Shaping a nanobody against S100-A1

S100-A1 is a calcium-binding protein of the EF-hand family. The site considered here is largely helical, with hydrophobic side chains lying among charged ones. All structures and binding effects below are computed, and none has been measured.

Target sequence: VSQLESAMESLIKVFHTYSSKEGDKYKLSKAELKSLLQGELNDFLSASKDPMVVEKIMSDLDENQDGEVDFQEFVVLVAALTVACNEFFIESMKN

Starting nanobody (VHH): QVQLVESGGGLVQAGGSLRLSCAASGFTSLILSMAWYRQAPGKEREWVAAILLSGSRTKYADSVKGRFTISRDNAKNTVYLQMNSLKPEDTAVYYCYVYSRGRYWGQGTQVTVSA

Co-folded model of the target and the binder:
């Protein structure tokens, strides 16, 4: 198993750890999304200290407006954060 | 329609201070990071400082560490660059940069530091 495959597996497992706790096993409720962001991405997002961040993320990702976030939408968020972090990292390396 | 409005540039003597502001408006997606770049005459544009949405994650180019501070006001979608102990080599056009599912640049604001 390659390093990239392991990273993909970890991403999938994290999503399901939070999505499987209540309701629809394959989607994140707002409460589950909040828990995921606070537990896994708090450093990037300050999700524990700014509840408006969770609301803005839910609104941005919930395209079908069903109040939940599916895995595909979650991956879009992770990709956007990865791009932002990558630019941040690369520019700091050029010093 | 997306707008980045920079302000706070100007002429200042070496050792002085300036505070740049960039107000972001019209974004429909979450703003994930904001940064300042600068370009001196005859030089390539260079990164100066960046801040992630959290506000607790900041990074600085070595040439400005200890002198410049980046911060943001999430309620106003505004990023600031406090520039202290300015040197003539800090003279440049300073550009605001935003990442929000795309890359966005401001028009730039001139900072001139005289000896």
């Amino acid at each position: 198993v390659s390093q990239l495959e392991s990273a993909m597996e970890s991403l999938i497992k994290v999503f399901h750890t939070y999505s499987s706790k209540e309701g629809d096993k394959y989607k994140l409720s707002k409460a589950e999304l909040k828990s995921l962001l606070q537990g896994e991405l708090n450093d990037f997002l300050s999700a524990s200290k700014d509840p408006m961040v969770v609301e803005k993320i839910m609104s941005d990702l919930d395209e079908n407006q069903d109040g939940e976030v599916d895995f595909q939408e979650f991956v879009v968020l992770v990709a956007a954060l990865t791009v932002a972090c990558n630019e941040f990292f690369i520019e700091s390396m050029k010093n | 329609q997306v707008q980045l409005v920079e302000s706070g540039g100007g002429l200042v003597q070496a050792g002085g201070s300036l505070r740049l502001s960039c107000a972001a408006s019209g974004f429909t997606s979450l703003i994930l990071s904001m940064a300042w770049y600068r370009q001196a005459p005859g030089k390539e544009r260079e990164w100066v400082a960046a801040i992630l949405l959290s506000g607790s994650r900041t990074k600085y180019a070595d040439s400005v560490k200890g002198r410049f501070t980046i911060s943001r006001d999430n309620a106003k979608n505004t990023v600031y660059l406090q520039m202290n102990s300015l040197k003539p080599e800090d003279t440049a056009v300073y550009y605001c940069y935003v990442y929000s599912r795309g890359r966005y640049w401001g028009q730039g604001t001139q900072v001139t530091v005289s000896a």

Residues are numbered sequentially along each chain, without an antibody numbering scheme. Replacements are always in the binder, and each mutant is compared with the parent sequence, the best design up to that point.

1. What does p.Leu53Ala do in CDR2, where the leucine only grazes target Phe44, Leu45 and Val53? Result: Predicted affinity increases, and the replacement is kept. Alanine makes no lasting contact, while binder Tyr97 gains packing against target Glu87. Trimming a little-used side chain may let the binder settle better.

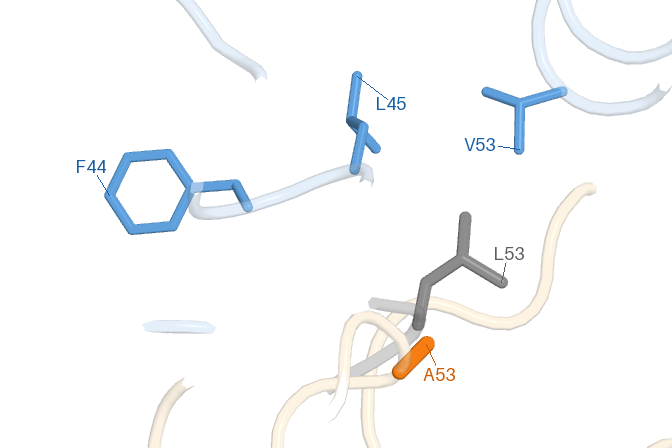
p.Leu53Ala near target Phe44, Leu45 and Val53, with the old side chain gray, the new one orange and target residues blue. Here and below, any dashes link polar atoms that lie close in one sampled model; the text follows the consensus of the predictions, so the two can differ.

2. Binder Leu32 rests on target Ala80 and Leu81, and Arg103 forms a salt bridge with target Glu87. How does p.Leu32Met/p.Arg103Ser fare? Result: It comes out far behind in the prediction, with no reliable docking. Losing the charge pair is a plausible cause, but the methionine may contribute.

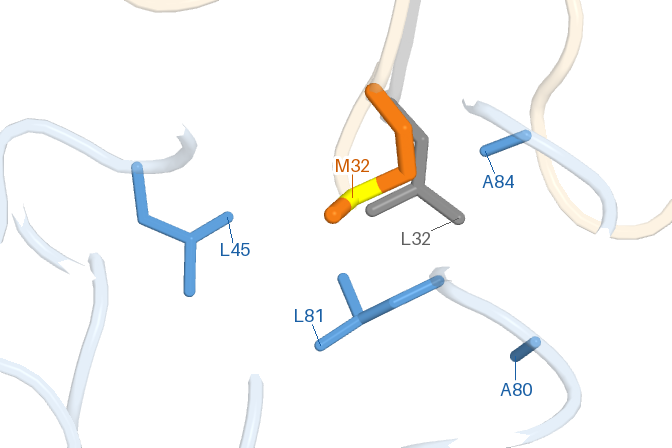
p.Leu32Met with target Leu45, Ala80, Leu81 and Ala84.

3. What follows from p.Phe27Met/p.Ser33Ala/p.Tyr97Asn/p.Arg101Thr? In the parent sequence, the Phe27 backbone hydrogen-bonds to target Lys56, Ser33 meets target Phe88, Tyr97 bonds to and packs against target Glu87, and Arg101 brushes target Asp60, Leu61 and Val76. Result: Predicted binding is greatly reduced, and the complex cannot be modelled with confidence. Asparagine may be too short to reach Glu87, though no single replacement can be blamed.

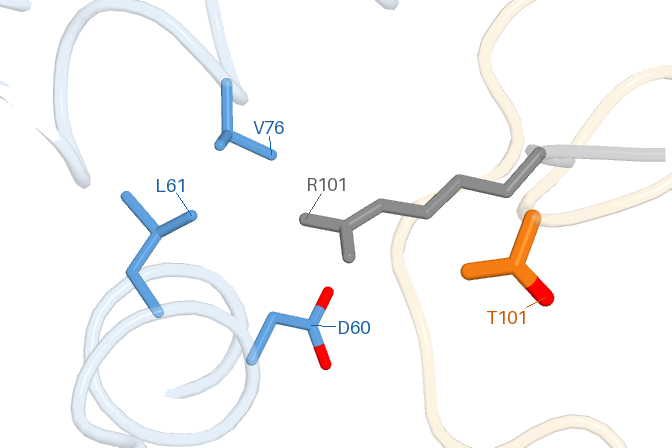
p.Arg101Thr laid onto the parent's pose, near target Asp60, Leu61 and Val76.

4. What about p.Leu32Phe/p.Ser54Asn/p.Arg57Asp/p.Arg101Tyr? Leu32 lies on target Ala80 and Leu81, and Ser54 touches target Asp43, Leu45 and Ser46. Arg57 pairs with target Asp43 and leans on Phe44, while Arg101 skims target Asp60, Leu61 and Val76. Result: The combination is predicted to boost binding and becomes the parent sequence. Phe32 also reaches target Leu77. Asn54 hydrogen-bonds to the target backbone at Asp43 and Phe44, and Asp57 lies against target Phe88. Tyr101 bonds to target Asp60 and covers Val76 and Ala80. Fuller aromatic packing may outweigh the lost salt bridge, but the credit is shared.

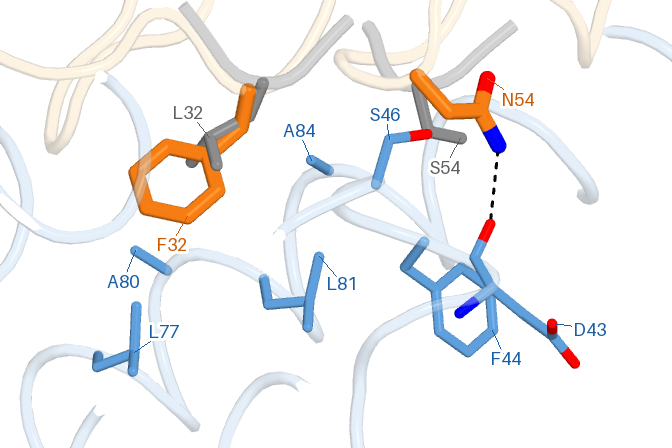
p.Leu32Phe/p.Ser54Asn with target Asp43, Phe44, Ser46, Leu77, Ala80 and Leu81.

5. Binder Tyr97, in CDR3, hydrogen-bonds to target Glu87. What is the effect of p.Tyr97Glu? Result: Predicted affinity decreases. The glutamate finds no steady partner, and framework packing on target Glu91 and Ser92 is lost. Replacing a hydrogen-bond donor with a negative charge probably sets up repulsion with Glu87.

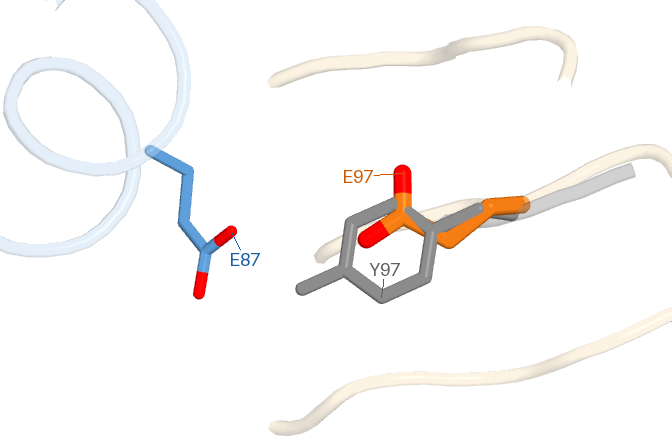
p.Tyr97Glu beside target Glu87.

6. How does p.Tyr101Glu compare, given that the tyrosine bonds to target Asp60 and packs on it, Val76 and Ala80? Result: Predicted binding is sharply reduced, leaving no trustworthy pose. Glutamate likely suits neither the acidic Asp60 nor its nonpolar neighbours.

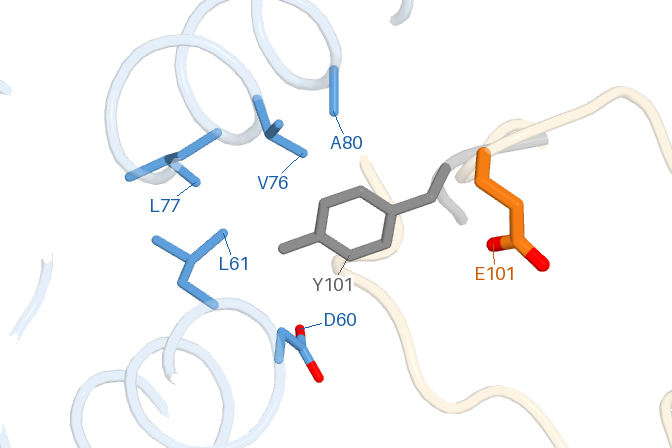
p.Tyr101Glu laid onto the parent's pose, with target Asp60, Leu61, Val76, Leu77 and Ala80.

7. Binder Asp57 contacts target Phe88, and Tyr99 covers target Ala80, Val83 and Ala84. What happens with p.Asp57Trp/p.Tyr99Arg? Result: This mutant is predicted to diminish binding greatly. Trp57 only skims target Cys85 and Phe88. Arg99 forms a salt bridge with target Glu87 but leaves the nonpolar patch, and binder Tyr101 loses target Val76. The new charge pair apparently cannot offset the lost packing.

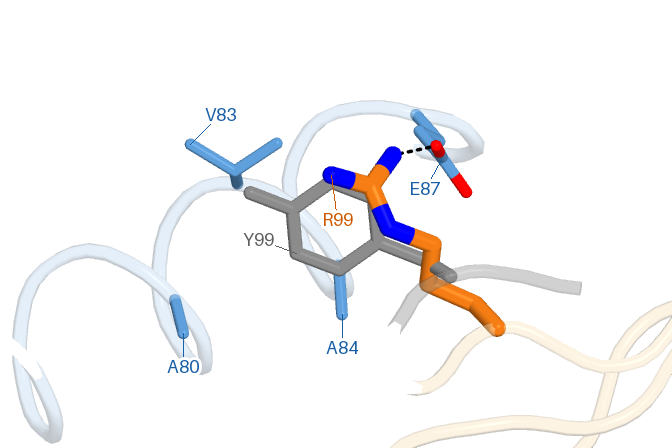
p.Tyr99Arg with target Ala80, Val83, Ala84 and Glu87.

8. Where does p.Ser29Thr/p.Tyr97Trp land? The serine hydrogen-bonds to target Asp60, and the tyrosine to target Glu87. Result: It comes out behind in the prediction. Both new residues touch the same partners without hydrogen-bonding to them, suggesting that added bulk is a poor substitute for those bonds.

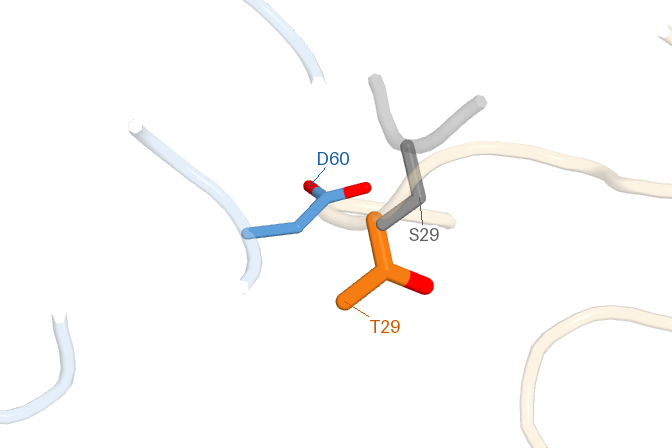
p.Ser29Thr beside target Asp60.

9. In CDR1, Ser29 and the Leu30 backbone bond to target Asp60, while the leucine side chain rests on target Lys56 and Ile57. What does p.Ser29Arg/p.Leu30Gln do? Result: Predicted affinity decreases steeply, and no dependable complex emerges. Polar glutamine may be ill suited to Ile57, or arginine may crowd the loop.

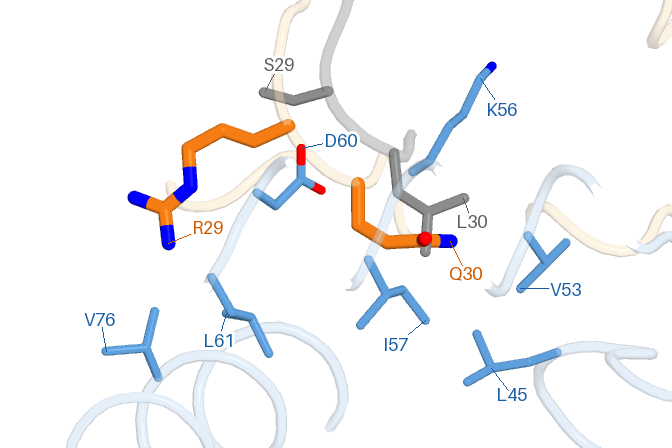
p.Ser29Arg/p.Leu30Gln laid onto the parent's pose, near target Lys56, Ile57 and Asp60.

10. What comes of p.Leu30Ile/p.Ser33Leu? Leu30 packs on target Lys56 and Ile57 and bonds through its backbone to Asp60, whereas Ser33 hardly reaches target Ala84. Result: Predicted binding is improved, and both replacements carry forward. Ile30 keeps the Ile57 contact and the backbone bond, Leu33 packs on target Phe88, and binder Phe32 gains target Leu45 and Ala84. CDR1 probably fills the hydrophobic surface more completely.

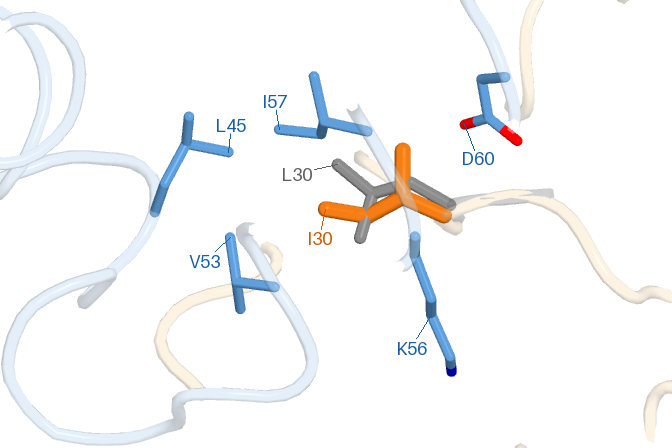
p.Leu30Ile with target Leu45, Val53, Lys56, Ile57 and Asp60.

11. How does p.Ser29Ala/p.Asn54Asp/p.Asp57Ser/p.Tyr99Asn perform? Ser29 bonds to target Asp60, Asn54 to the target backbone at Asp43 and Phe44, Asp57 meets target Phe88, and Tyr99 covers target Ala80, Val83 and Ala84. Result: Predicted affinity decreases. Ala29, Asp54 and Ser57 retain only glancing contacts, while Asn99 touches target Ala84 and bonds to Glu87. Unlike asparagine, aspartate has no side-chain donor for a backbone carbonyl, which may explain part of the loss.

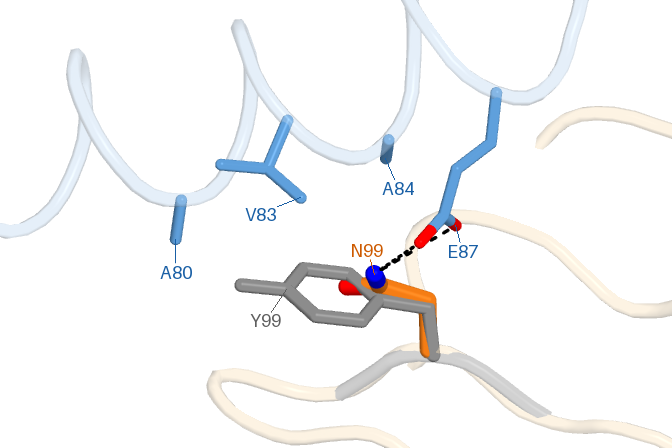
p.Tyr99Asn with target Ala80, Val83, Ala84 and Glu87.

12. Binder Tyr99 lies over target Ala80, Val83 and Ala84, and Ser100 has no regular contact. What does p.Tyr99Ile/p.Ser100Asn bring? Result: The pair comes out ahead in the prediction and joins the parent sequence. Ile99 packs on target Ala84 and Glu87, and Asn100 brushes target Ala80. Binder Leu33 gains target Ala84 and Tyr101 gains target Leu61, although Ser29 loses its bond to target Asp60. A compact residue at 99 may let the surrounding side chains move closer.

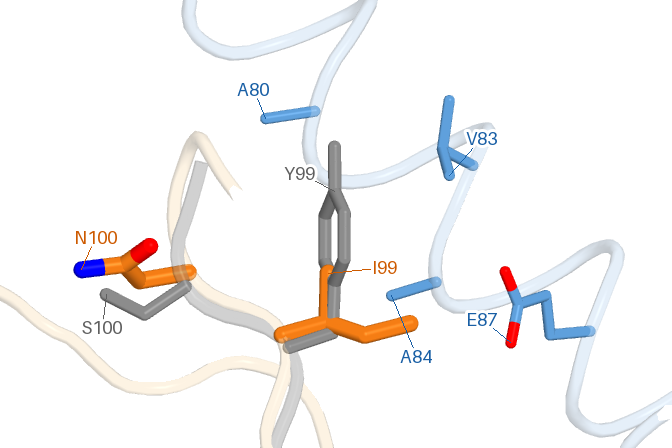
p.Tyr99Ile/p.Ser100Asn with target Ala80, Val83, Ala84 and Glu87.

13. What about p.Ser29Met/p.Leu33Met/p.Asp57Val/p.Ile99Lys? Ser29 grazes target Lys56 and Asp60, Leu33 packs on target Ala84 and Phe88, Asp57 on Phe88, and Ile99 on Ala84 and Glu87. Result: Predicted binding is much reduced, with no convincing placement of the binder. Lysine may disrupt the nonpolar packing at Ala84, but the four effects cannot be separated.

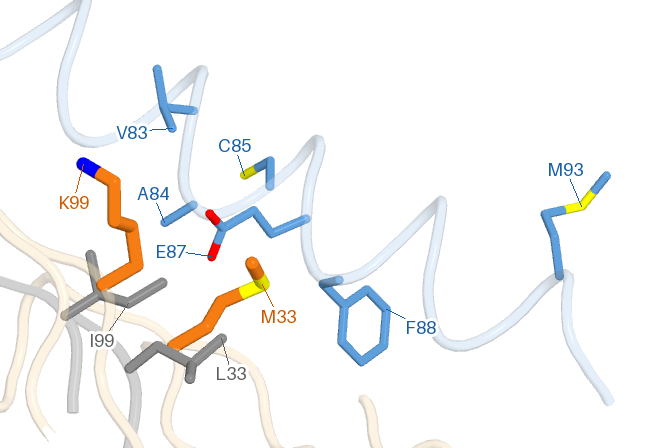
p.Leu33Met/p.Ile99Lys with target Val83, Ala84, Glu87 and Phe88.

14. Binder Ile99 sits against target Ala84 and Glu87. What does p.Ile99Phe do alone? Result: It is predicted to diminish binding. The ring covers target Ala80, Val83 and Ala84 as tyrosine did, but binder Leu33 loses target Ala84 and Tyr101 loses target Leu61. This supports the idea that a ring here hinders its neighbours' packing.

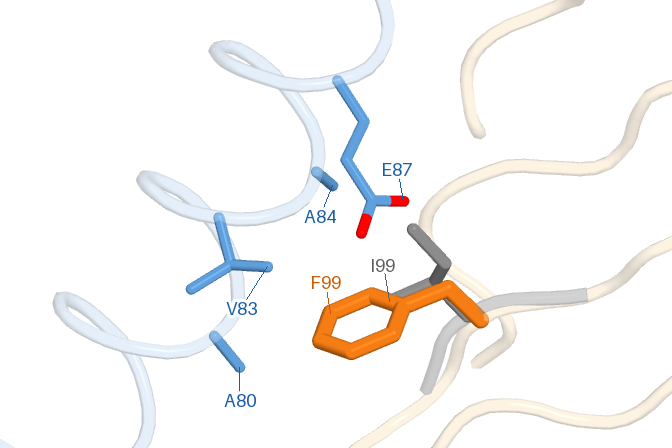
p.Ile99Phe with target Ala80, Val83, Ala84 and Glu87.

15. How does p.Ser29Gly/p.Ile30Leu fare? Ser29 lightly touches target Lys56 and Asp60, and Ile30 now packs on target Val53 and Ile57, with a backbone bond to Asp60. Result: The mutant falls behind in the prediction. Gly29 remains peripheral, Leu30 trades target Val53 for Lys56, and binder Phe32 loses target Leu45. Isoleucine's branching may fit better, though glycine could also loosen the loop.

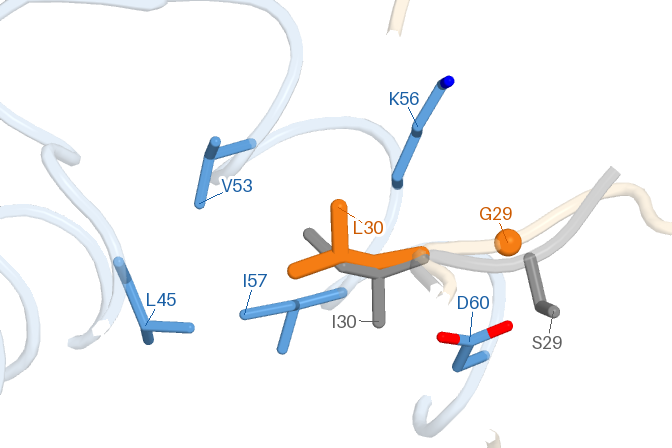
p.Ser29Gly/p.Ile30Leu with target Leu45, Val53, Lys56, Ile57 and Asp60.

16. And p.Ile30Leu/p.Asp57Glu, where Ile30 contacts target Val53, Ile57 and Asp60, and Asp57 rests on target Phe88? Result: Predicted affinity decreases substantially. Leu30 again swaps target Val53 for Lys56, and Glu57 scarcely meets target Phe88. These modest shifts do not explain so large a drop.

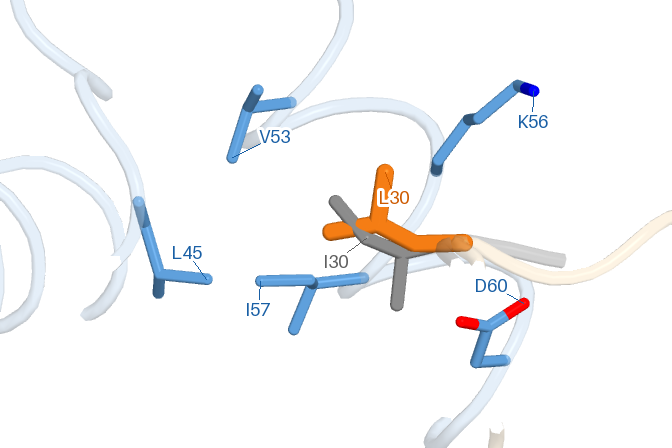
p.Ile30Leu with target Val53, Lys56, Ile57 and Asp60.

17. What is the effect of p.Ile51Phe/p.Asn54Val/p.Lys59Gly/p.Tyr101Trp? Ile51 grazes target Phe88, Asn54 bonds to the target backbone at Asp43 and Phe44, and Lys59 packs on target Phe88 and bonds to Ser92. Tyr101 bonds to target Asp60 and covers Leu61, Val76 and Ala80. Result: Predicted binding is strongly reduced. Trp101 keeps those contacts and adds target Leu77, and Val54 packs on target Phe44, Leu45 and Leu81. However, Phe51 has no steady contact, Gly59 barely reaches the target, and CDR1 loses packing. The hydrogen bonds lost at 54 and 59 may matter more than the added hydrophobic contact.

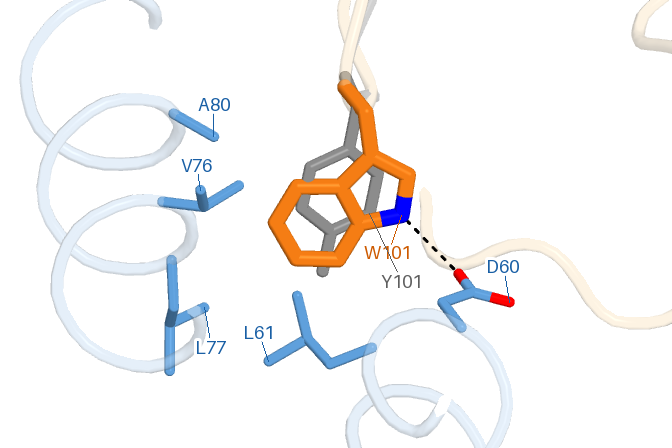
p.Tyr101Trp with target Asp60, Leu61, Val76, Leu77 and Ala80.

The best design overall is mutant 12, carrying p.Leu30Ile/p.Leu32Phe/p.Ser33Leu/p.Leu53Ala/p.Ser54Asn/p.Arg57Asp/p.Tyr99Ile/p.Ser100Asn/p.Arg101Tyr. It comes out far ahead of the starting nanobody in the prediction, with a confidently modelled interface.

Final sequence: QVQLVESGGGLVQAGGSLRLSCAASGFTSIIFLMAWYRQAPGKEREWVAAILANGSDTKYADSVKGRFTISRDNAKNTVYLQMNSLKPEDTAVYYCYVINYGRYWGQGTQVTVSA

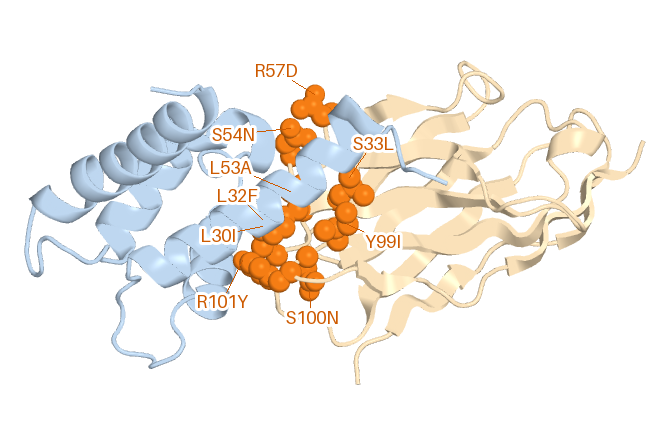
The final complex, with the target pale blue, the binder pale orange and side chains that differ from the start as orange spheres.

What does this target want from a binder? The predictions favor a closely fitted hydrophobic centre: binder Ile30 on target Val53 and Ile57, aromatic Phe32 on target Leu45, Leu77, Ala80 and Leu81, Leu33 on target Ala84 and Phe88, and compact Ile99 on target Ala84. Binder Ala50, Leu52, Asp57 and Lys59 also gather around target Phe88, while position 53 can stay small.

Around this centre, they favor well-placed hydrogen-bond donors. Binder Tyr101 bonds to target Asp60 while covering nonpolar neighbours, Tyr97 and Arg103 engage target Glu87, Asn54 holds the target backbone at Asp43 and Phe44, and Lys59 reaches target Ser92.

The clearest things to avoid, each tested alone, are glutamate at binder position 97 or 101 and phenylalanine in place of Ile99. Charged or polar residues at 99, glutamine at 30 and the loss of Asn54 or Arg103 also accompany weaker predicted binding, though only in combination with other replacements.